# Minibinder mutations against a hypervirulence associated TUDOR domain protein

The target is the hypervirulence associated protein TUDOR domain-containing protein.

Target sequence: MAQRFKVGDHVTWNSEAGHVSGRIIRVHTSDTTYKGHNRRASKEEPQYEIKSDKTDHIAMHKDSALSQVDE

Starting binder: SRRERRRVIRIILRKLRQLRNAVKAGDEDRMYEVIDQLEDILGYIGGNLAESIFDQIEAALDAIAAEEGDAGRRLAVRILRRLIRRMRRLLRSR

Predicted structure:
Amino acid sequence: MAQRFKVGDHVTWNSEAGHVSGRIIRVHTSDTTYKGHNRRASKEEPQYEIKSDKTDHIAMHKDSALSQVDE
Amino acid sequence: SRRERRRVIRIILRKLRQLRNAVKAGDEDRMYEVIDQLEDILGYIGGNLAESIFDQIEAALDAIAAEEGDAGRRLAVRILRRLIRRMRRLLRSR
Repeated sequence: MAQRFKVGDHVTWNSEAGHVSGRIIRVHTSDTTYKGHNRRASKEEPQYEIKSDKTDHIAMHKDSALSQVDE
Repeated sequence: SRRERRRVIRIILRKLRQLRNAVKAGDEDRMYEVIDQLEDILGYIGGNLAESIFDQIEAALDAIAAEEGDAGRRLAVRILRRLIRRMRRLLRSR
């Protein structure tokens, strides 16, 4: 699957507490170390750094976990 | 809402206990899995509570990184136990 999102896109994903949203600040298309452990990434399944709408903190999620927030 | 906040705090408590247990066991894979789950839950509730909890989780990770062997893990467990007690107090207050 190709990269579906770019820096600046507003995306949503699920948590145990409910739906979470944020804006993509970085795209990884190769393996990277993030917050103490290795994250597999490729052009076919990128990993995204996402700034949460409600905190100053960054989440990382693979392309398949995300949906775009439209408009 | 106060009801929604309590619901989320109960979820956070469960995850913090899982994190403490993973740290005690030295189970790094489980530790990071639970931290990822916590980050999303904190992203849902947001605010000063979420930021404060993030700070304490980071302090626990820093403790593990700073010390070889069990010393770092023991300090991290103490940090997490204190955080767990704080969450329990929040559920009791009011």

All structures and binding outcomes here are computed predictions, not measurements.

## Trial 1

The starting binder, our first reference, receives Ile11Trp, Tyr32Arg, Tyr44Phe and Gly46Ala. Ile11 rests against the target's Glu16 and Ala17, Tyr32 against its His37, and Tyr44 against its Ala17 and Gly18. Gly46 grazes target Lys54 and Thr55.

The variant is predicted to bind far worse and, like any that loses, is discarded. It has no reliable placement on the target, so no one mutation can be blamed.

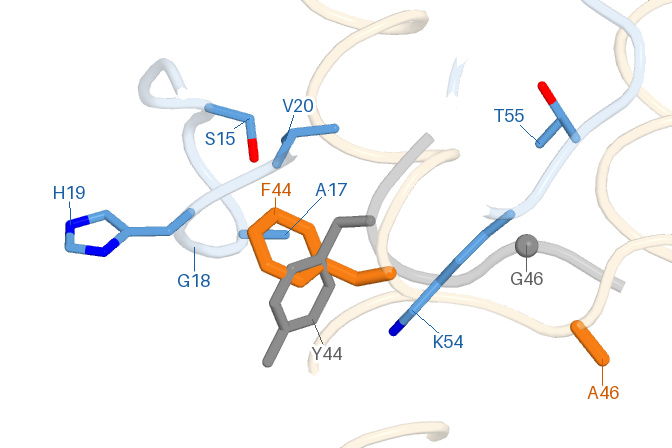
Tyr44Phe and Gly46Ala overlaid on the earlier pose near target Ala17, Gly18, Lys54 and Thr55, with old side chains gray, new ones orange and target residues blue. Throughout, dashed lines are the polar contacts of just the one model drawn; the text follows the consensus of the predictions, so the two can differ.

## Trial 2

The mutations are Arg7Ile, Ile45Ala, Gly46Phe and Glu51Met. Arg7 hydrogen-bonds to the backbone of target Ala17, and Glu51 to the target's His57 and Asp56 backbone. Ile45 and Gly46 only brush target Lys54.

The predicted loss is large, with no dependable binding mode. Isoleucine and methionine cannot replace those polar contacts, which may contribute.

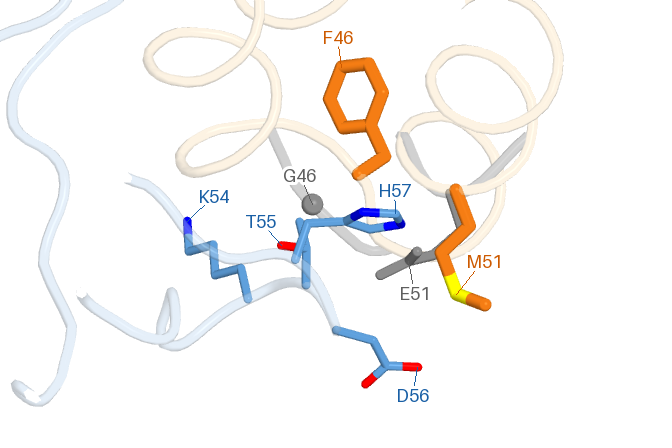
Glu51Met and Gly46Phe overlaid on the earlier pose, beside target Lys54 to His57.

## Trial 3

Gly43Asp comes with Tyr44Phe. Gly43, on helix 2, scarcely reaches the target's Val20, Ser52, Lys54 and Thr55. Tyr44 lies on target Ala17 and Gly18, its backbone bonded to target Lys54.

This pair is predicted to bind far better and becomes the reference. Asp43 hydrogen-bonds to the target's Ser52, Thr55 and His57, and binder Glu39 takes over from Glu51 in bonding to that histidine. Phe44 keeps the tyrosine's contacts. The likelier source of the gain is the carboxylate filling a gap lined with hydrogen-bond donors, though it is not tested alone.

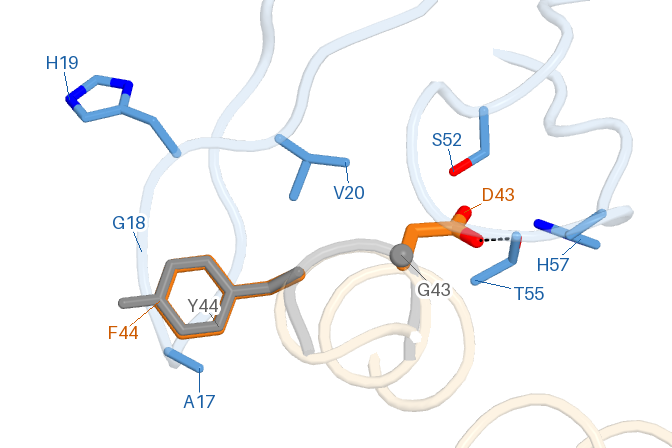
Tyr44Phe and Gly43Asp with target Ala17, Gly18, Ser52, Thr55 and His57.

## Trial 4

Lys15Gln and Glu39Phe alter two charged residues. Lys15 forms a salt bridge with target Glu16, while Glu39 forms one with target Lys35 and hydrogen-bonds to target His57.

Together they are expected to hurt badly. Gln15 still hydrogen-bonds to its partner and Phe39 leans on both of its own, but the two salt bridges are gone, which probably matters.

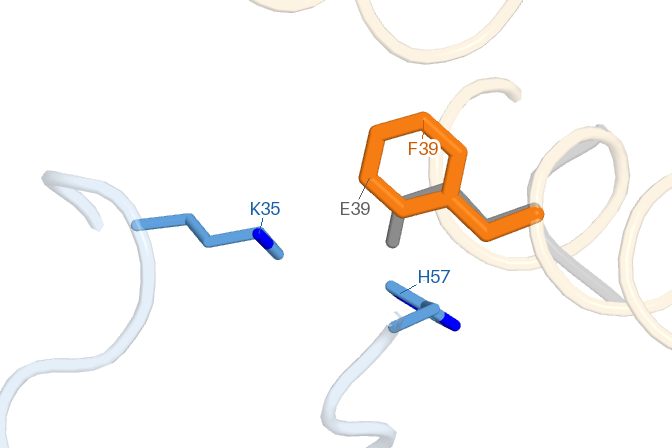
Glu39Phe beside target Lys35 and His57.

## Trial 5

Ile41Asn and Phe44Val both fall on helix 2. Ile41 sits against the target's Glu16 and Ala17, and Phe44 covers its Ala17 and Gly18.

A large predicted loss follows, and the complex is poorly defined. These small target residues may need a broad nonpolar cover that asparagine and valine cannot supply.

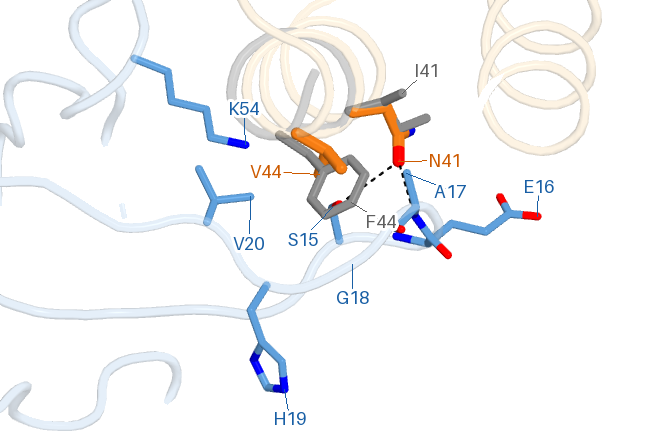
Phe44Val and Ile41Asn near target Glu16, Ala17 and Gly18.

## Trial 6

This trial combines Ile11Phe, Arg14Gln, Glu39Arg and Glu58Lys. Ile11 touches the target's Glu16 and Ala17, Arg14 pairs with its Glu16, and Glu39 with its Lys35. Glu58 has no lasting target contact.

Binding is predicted to be much worse, and no trustworthy pose emerges. Placing arginine opposite a lysine is one plausible cause among several.

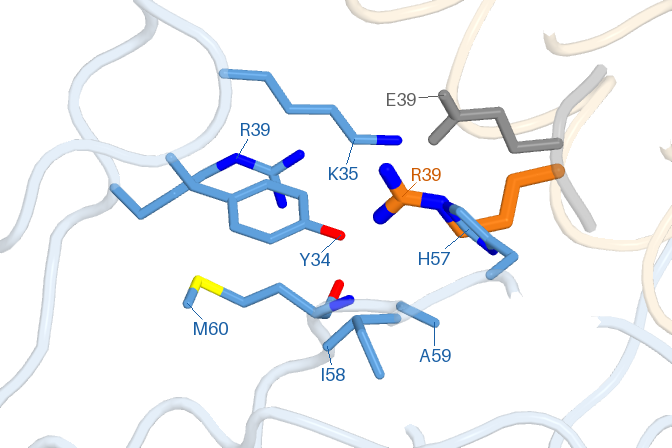
Glu39Arg overlaid on the earlier pose, near target Lys35, Arg39 and His57.

## Trial 7

Next come Tyr32Asp and Glu51Met. Tyr32 lies against target His37. Glu51, on helix 3, touches target Thr55 and bonds to the backbone of target Asp56, despite their like charges.

The result is a steep predicted loss. Asp32 hydrogen-bonds to the histidine, but Met51 lets go of the target, and binder Asp43 loses its bond to target Ser52. Relieving the repulsion apparently does not repay the lost contacts.

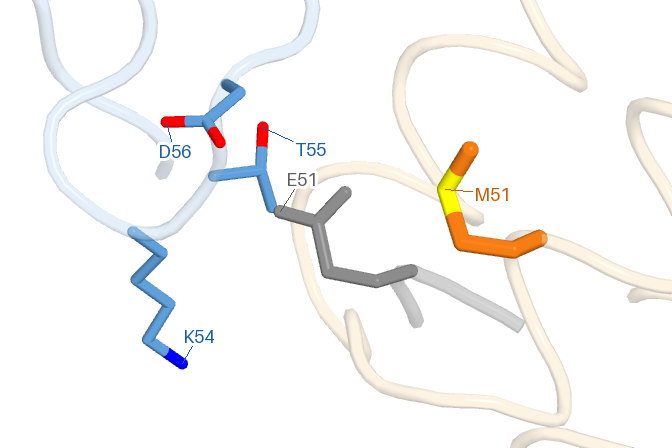
Glu51Met near target Lys54, Thr55 and Asp56.

## Trial 8

Asp36Gln, Gln37Lys, Asp40Ile and Glu51Asn are made together. Asp36 pairs with the target's Arg39, Gln37 skims its Glu16, Asp40 hydrogen-bonds to its Trp13 and His61, and Glu51 meets its Thr55 and Asp56.

The variant is predicted to bind far worse and cannot be placed with confidence. Removing three interface carboxylates at once may cost too many polar bonds.

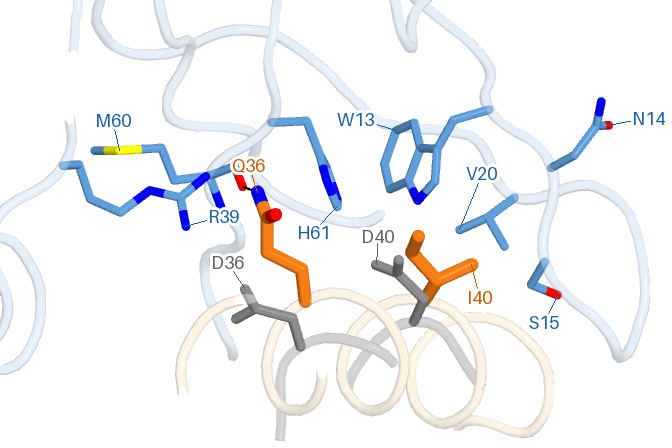
Asp40Ile and Asp36Gln with target Trp13, Ser15, Arg39 and His61.

## Trial 9

Asp40Tyr and Asp43Asn change aspartates a helical turn apart. Asp40 bonds to the target's Trp13 and His61, and Asp43 to its Ser52, Thr55 and His57.

The pair is expected to hurt severely, leaving the pose uncertain. Tyrosine may be too bulky, while asparagine keeps aspartate's shape but trades an acceptor oxygen for a donor and loses the charge.

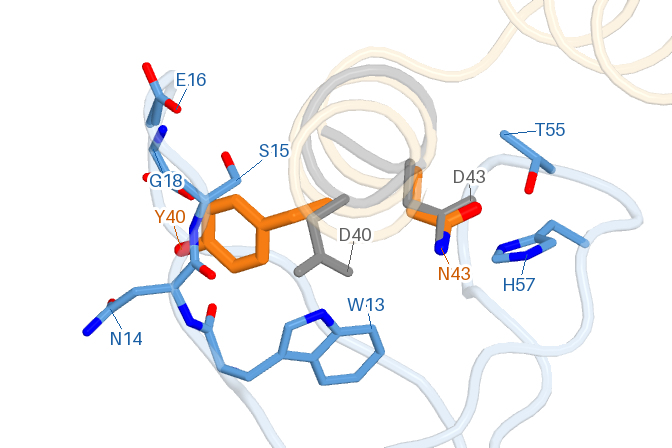
Asp43Asn and Asp40Tyr overlaid on the earlier pose, near target Trp13, Ser15, Thr55 and His57.

## Trial 10

Val23Leu is on helix 1 and Ser93Arg on helix 4. Neither original residue has a steady contact with the target.

The variant is predicted to bind better, so both mutations enter the reference. The new side chains also stay clear of the target, and contacts do not explain the gain. Both favor helices more than their predecessors, which might steady the fold.

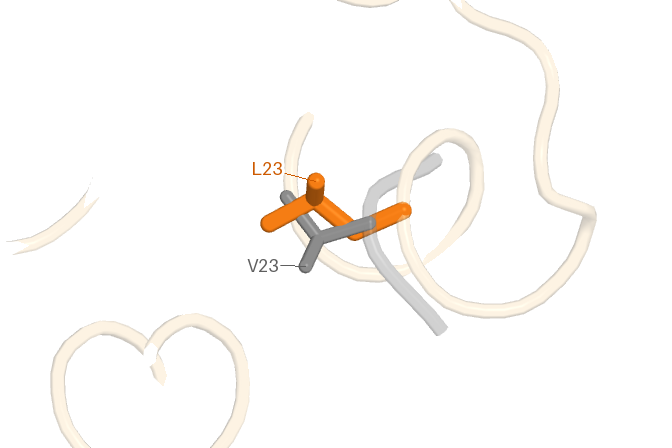
Val23Leu, with no target residue close enough to draw.

## Trial 11

Gly47Ala and Ala50Pro sit at the end of helix 2 and in the following loop. Gly47 just reaches target Lys54, and Ala50 target Thr55.

The predicted loss is substantial. Neither replacement holds a target contact, and binder Glu39 loses its hydrogen bond to target His57. Both mutations restrict the backbone, so the turn may be strained.

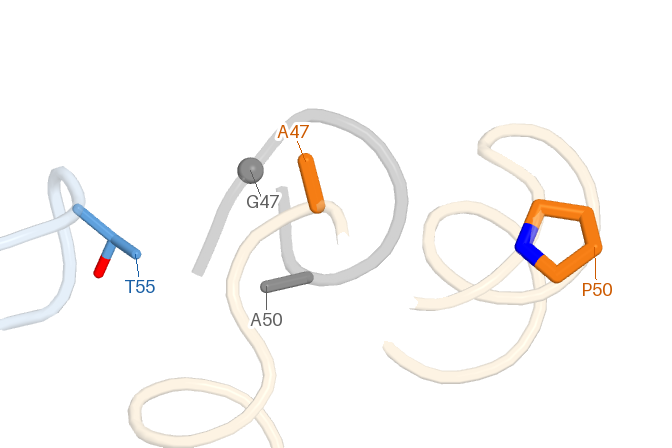
Gly47Ala and Ala50Pro near target Thr55.

## Trial 12

Arg14Lys is paired with Glu39Ala. Arg14 makes a salt bridge to the target's Glu16, and Glu39 engages its Lys35 and His57.

Much weaker binding is predicted. Lys14 keeps the charge but hardly reaches the glutamate, and Ala39 only rests against the histidine. Losing two salt bridges is the likely reason, and position 14 seems to need arginine's reach.

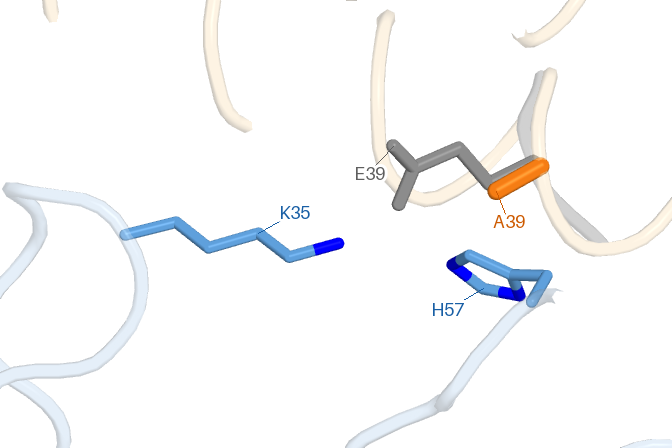
Glu39Ala with target Lys35 and His57.

## Trial 13

Here the mutations are Lys15His and Phe54Gln. Lys15 pairs with the target's Glu16, and Phe54, on helix 3, lies across its Thr55 and His57.

They are expected to hurt greatly. His15 offers a hydrogen bond in place of the salt bridge, Gln54 disengages, and binder Val8 and Ile11 slip off target Ala17. Either the lost charge or the lost ring could be responsible.

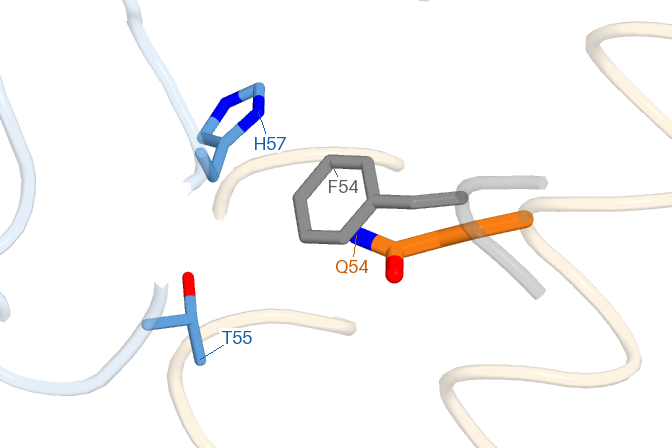
Phe54Gln near target Thr55 and His57.

## Trial 14

This variant carries Val8Ile, Ile11Ser, Tyr32Trp and Asp40Glu. Val8 and Ile11 flank the target's Ala17, Tyr32 meets its His37, and Asp40 bonds to its Trp13 and His61.

The predicted loss is again large, without a credible pose. Glu40 preserves the charge, so side-chain length may matter there, but the other three mutations could equally be at fault.

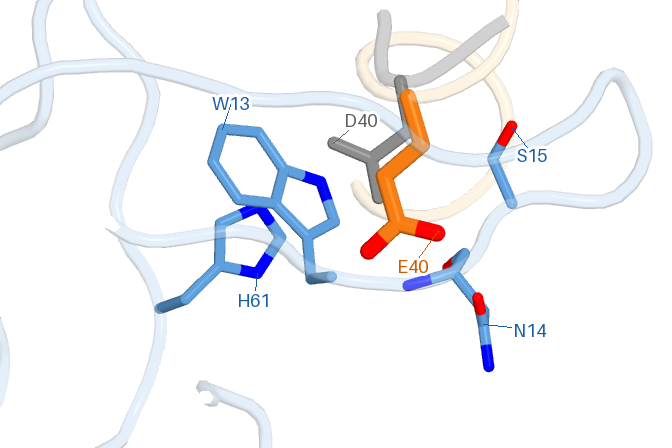
Asp40Glu beside target Trp13, Ser15 and His61.

## Trial 15

Arg7Lys, Val8Thr, Lys15Tyr and Asp40Thr arrive together. Arg7 and Val8 contact the target's Ala17, Lys15 its Glu16, and Asp40 its Trp13, Ser15 and His61.

The combination is predicted to bind far worse. Lys7 and Thr8 lose hold, Tyr15 makes only a hydrogen bond, and Thr40 touches the tryptophan and serine without either of the aspartate's bonds. The damage is probably cumulative.

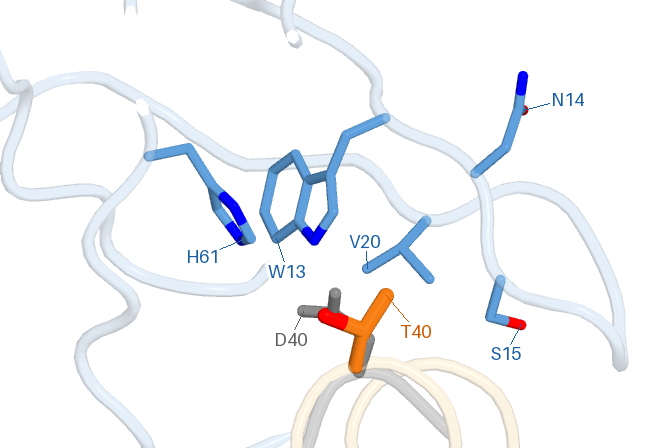
Asp40Thr with target Trp13, Ser15 and His61.

## Trial 16

Arg2Lys accompanies Ala50Pro. Arg2 has no steady partner on the target, and Ala50 lightly touches target Thr55.

A heavy predicted loss results. Neither new residue engages the target, and the surrounding contacts shift much as in trial 11. Proline, common to both trials, is the likelier cause.

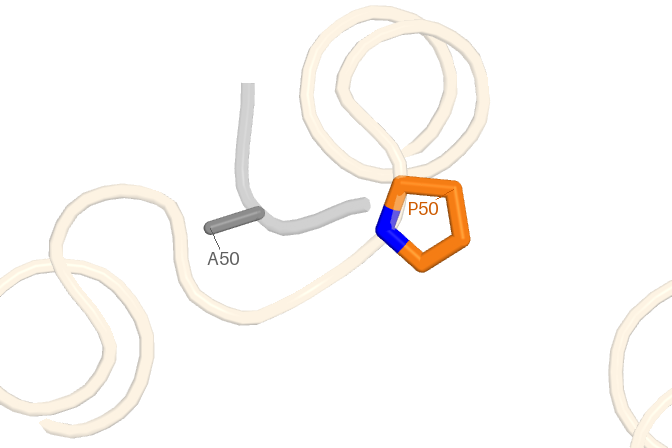
Ala50Pro, with the old binder overlaid on the new pose and no target residue near enough to draw.

## Trial 17

The mutations are Arg30Ala, Gly46Ala, Leu61Ala and Ile64Gln. Of the original residues, only Gly46 approaches the target, grazing its Lys54 and Thr55.

This is a predicted gain, and all four join the reference. Ala46 remains marginal, but binder Asn48 now hydrogen-bonds to target Lys54 and Asp43 settles against target Thr55. Alanine may stiffen helix 2, though the credit cannot be divided. The contacts lost here also vanish in trials 11 and 16, so their absence alone cannot explain those outcomes.

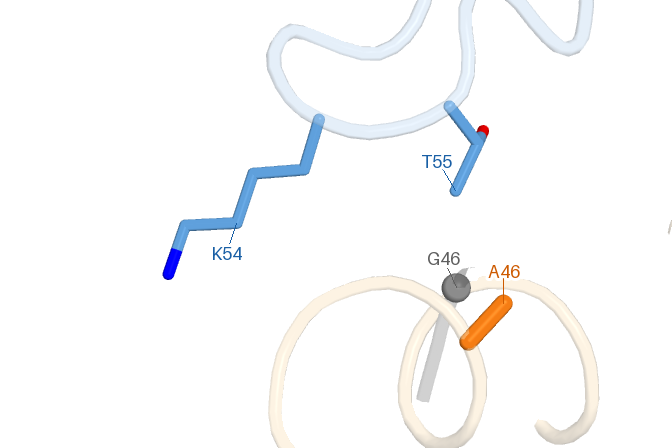
Gly46Ala near target Lys54 and Thr55.

## Trial 18

Ile11His is combined with Arg86Asp. Ile11 sits against the target's Glu16 and Ala17, while Arg86, on helix 4, lies near the like charge of its Lys35.

The variant is predicted to bind much worse. Asp86 finds no partner. His11 hydrogen-bonds to target Glu16 but leaves target Ala17, and binder Arg7 and Arg14 lose their holds on those two residues. A polar ring probably disturbs helix 1's fit.

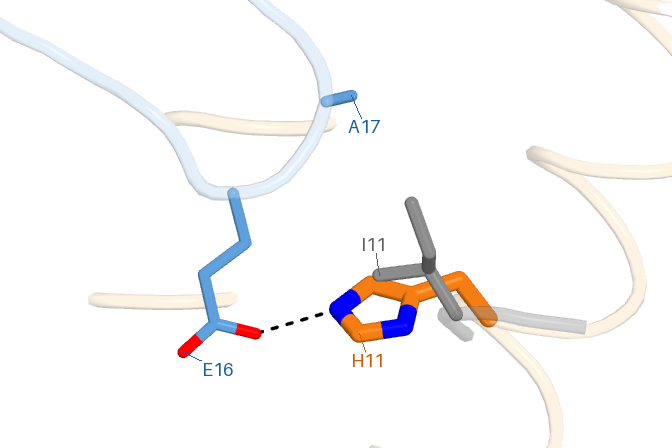
Ile11His beside target Glu16 and Ala17.

## Trial 19

Phe44Met comes with Arg94Gln. Phe44 covers the target's Ala17 and Gly18. The terminal Arg94 bonds to the backbone of target Asp53 and Lys54 and forms a salt bridge with target Asp56.

The pair is expected to hurt, though less than the earlier losses. Met44 keeps the ring's contacts and adds target Val20. Gln94 still bonds to target backbone but gives up the salt bridge, the likelier cost.

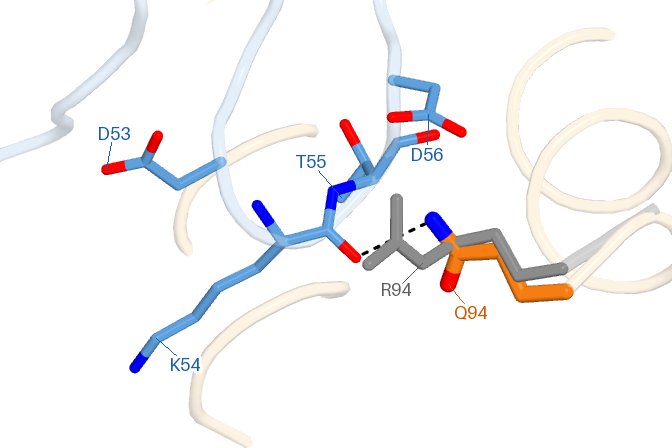
Arg94Gln with target Asp53 to Asp56.

## What the target wants

The best design is the reference from trial 17, with a confidently modelled interface and far better predicted binding than the start. It carries Val23Leu, Arg30Ala, Gly43Asp, Tyr44Phe, Gly46Ala, Leu61Ala, Ile64Gln and Ser93Arg.

Final binder: SRRERRRVIRIILRKLRQLRNALKAGDEDAMYEVIDQLEDILDFIAGNLAESIFDQIEAAADAQAAEEGDAGRRLAVRILRRLIRRMRRLLRRR

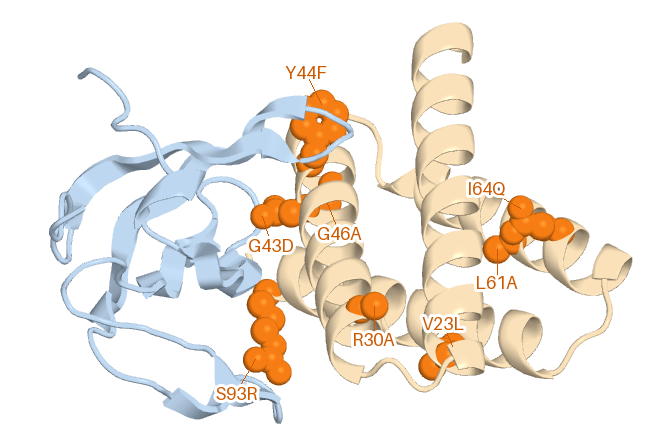
The final complex, with the target pale blue, the binder pale orange and side chains that differ from the start as orange spheres.

The predictions favor an acidic face on helix 2: Asp36 for the target's Arg39, Glu39 for its Lys35, Asp40 for its Trp13 and His61, and Asp43 for its Ser52 and Thr55. They also favor long basic side chains, with Arg14 and Lys15 facing target Glu16, Arg7 the backbone of target Ala17, and Arg94 target Asp56.

Nonpolar residues complete the modelled fit. Ile11, Ile41 and Phe44 cover the target's Glu16 to Gly18, and Tyr32 meets its His37. Helix 4's Met87, Leu90 and Leu91 lie on target Thr55 and His57, where helix 3 makes contact in the starting model.

Because mutations always come in groups, these preferences are inferences. The predictions argue against trading salt bridges for neutral contacts, replacing Asp40, putting polar residues at binder positions 11 or 41, and placing proline at position 50.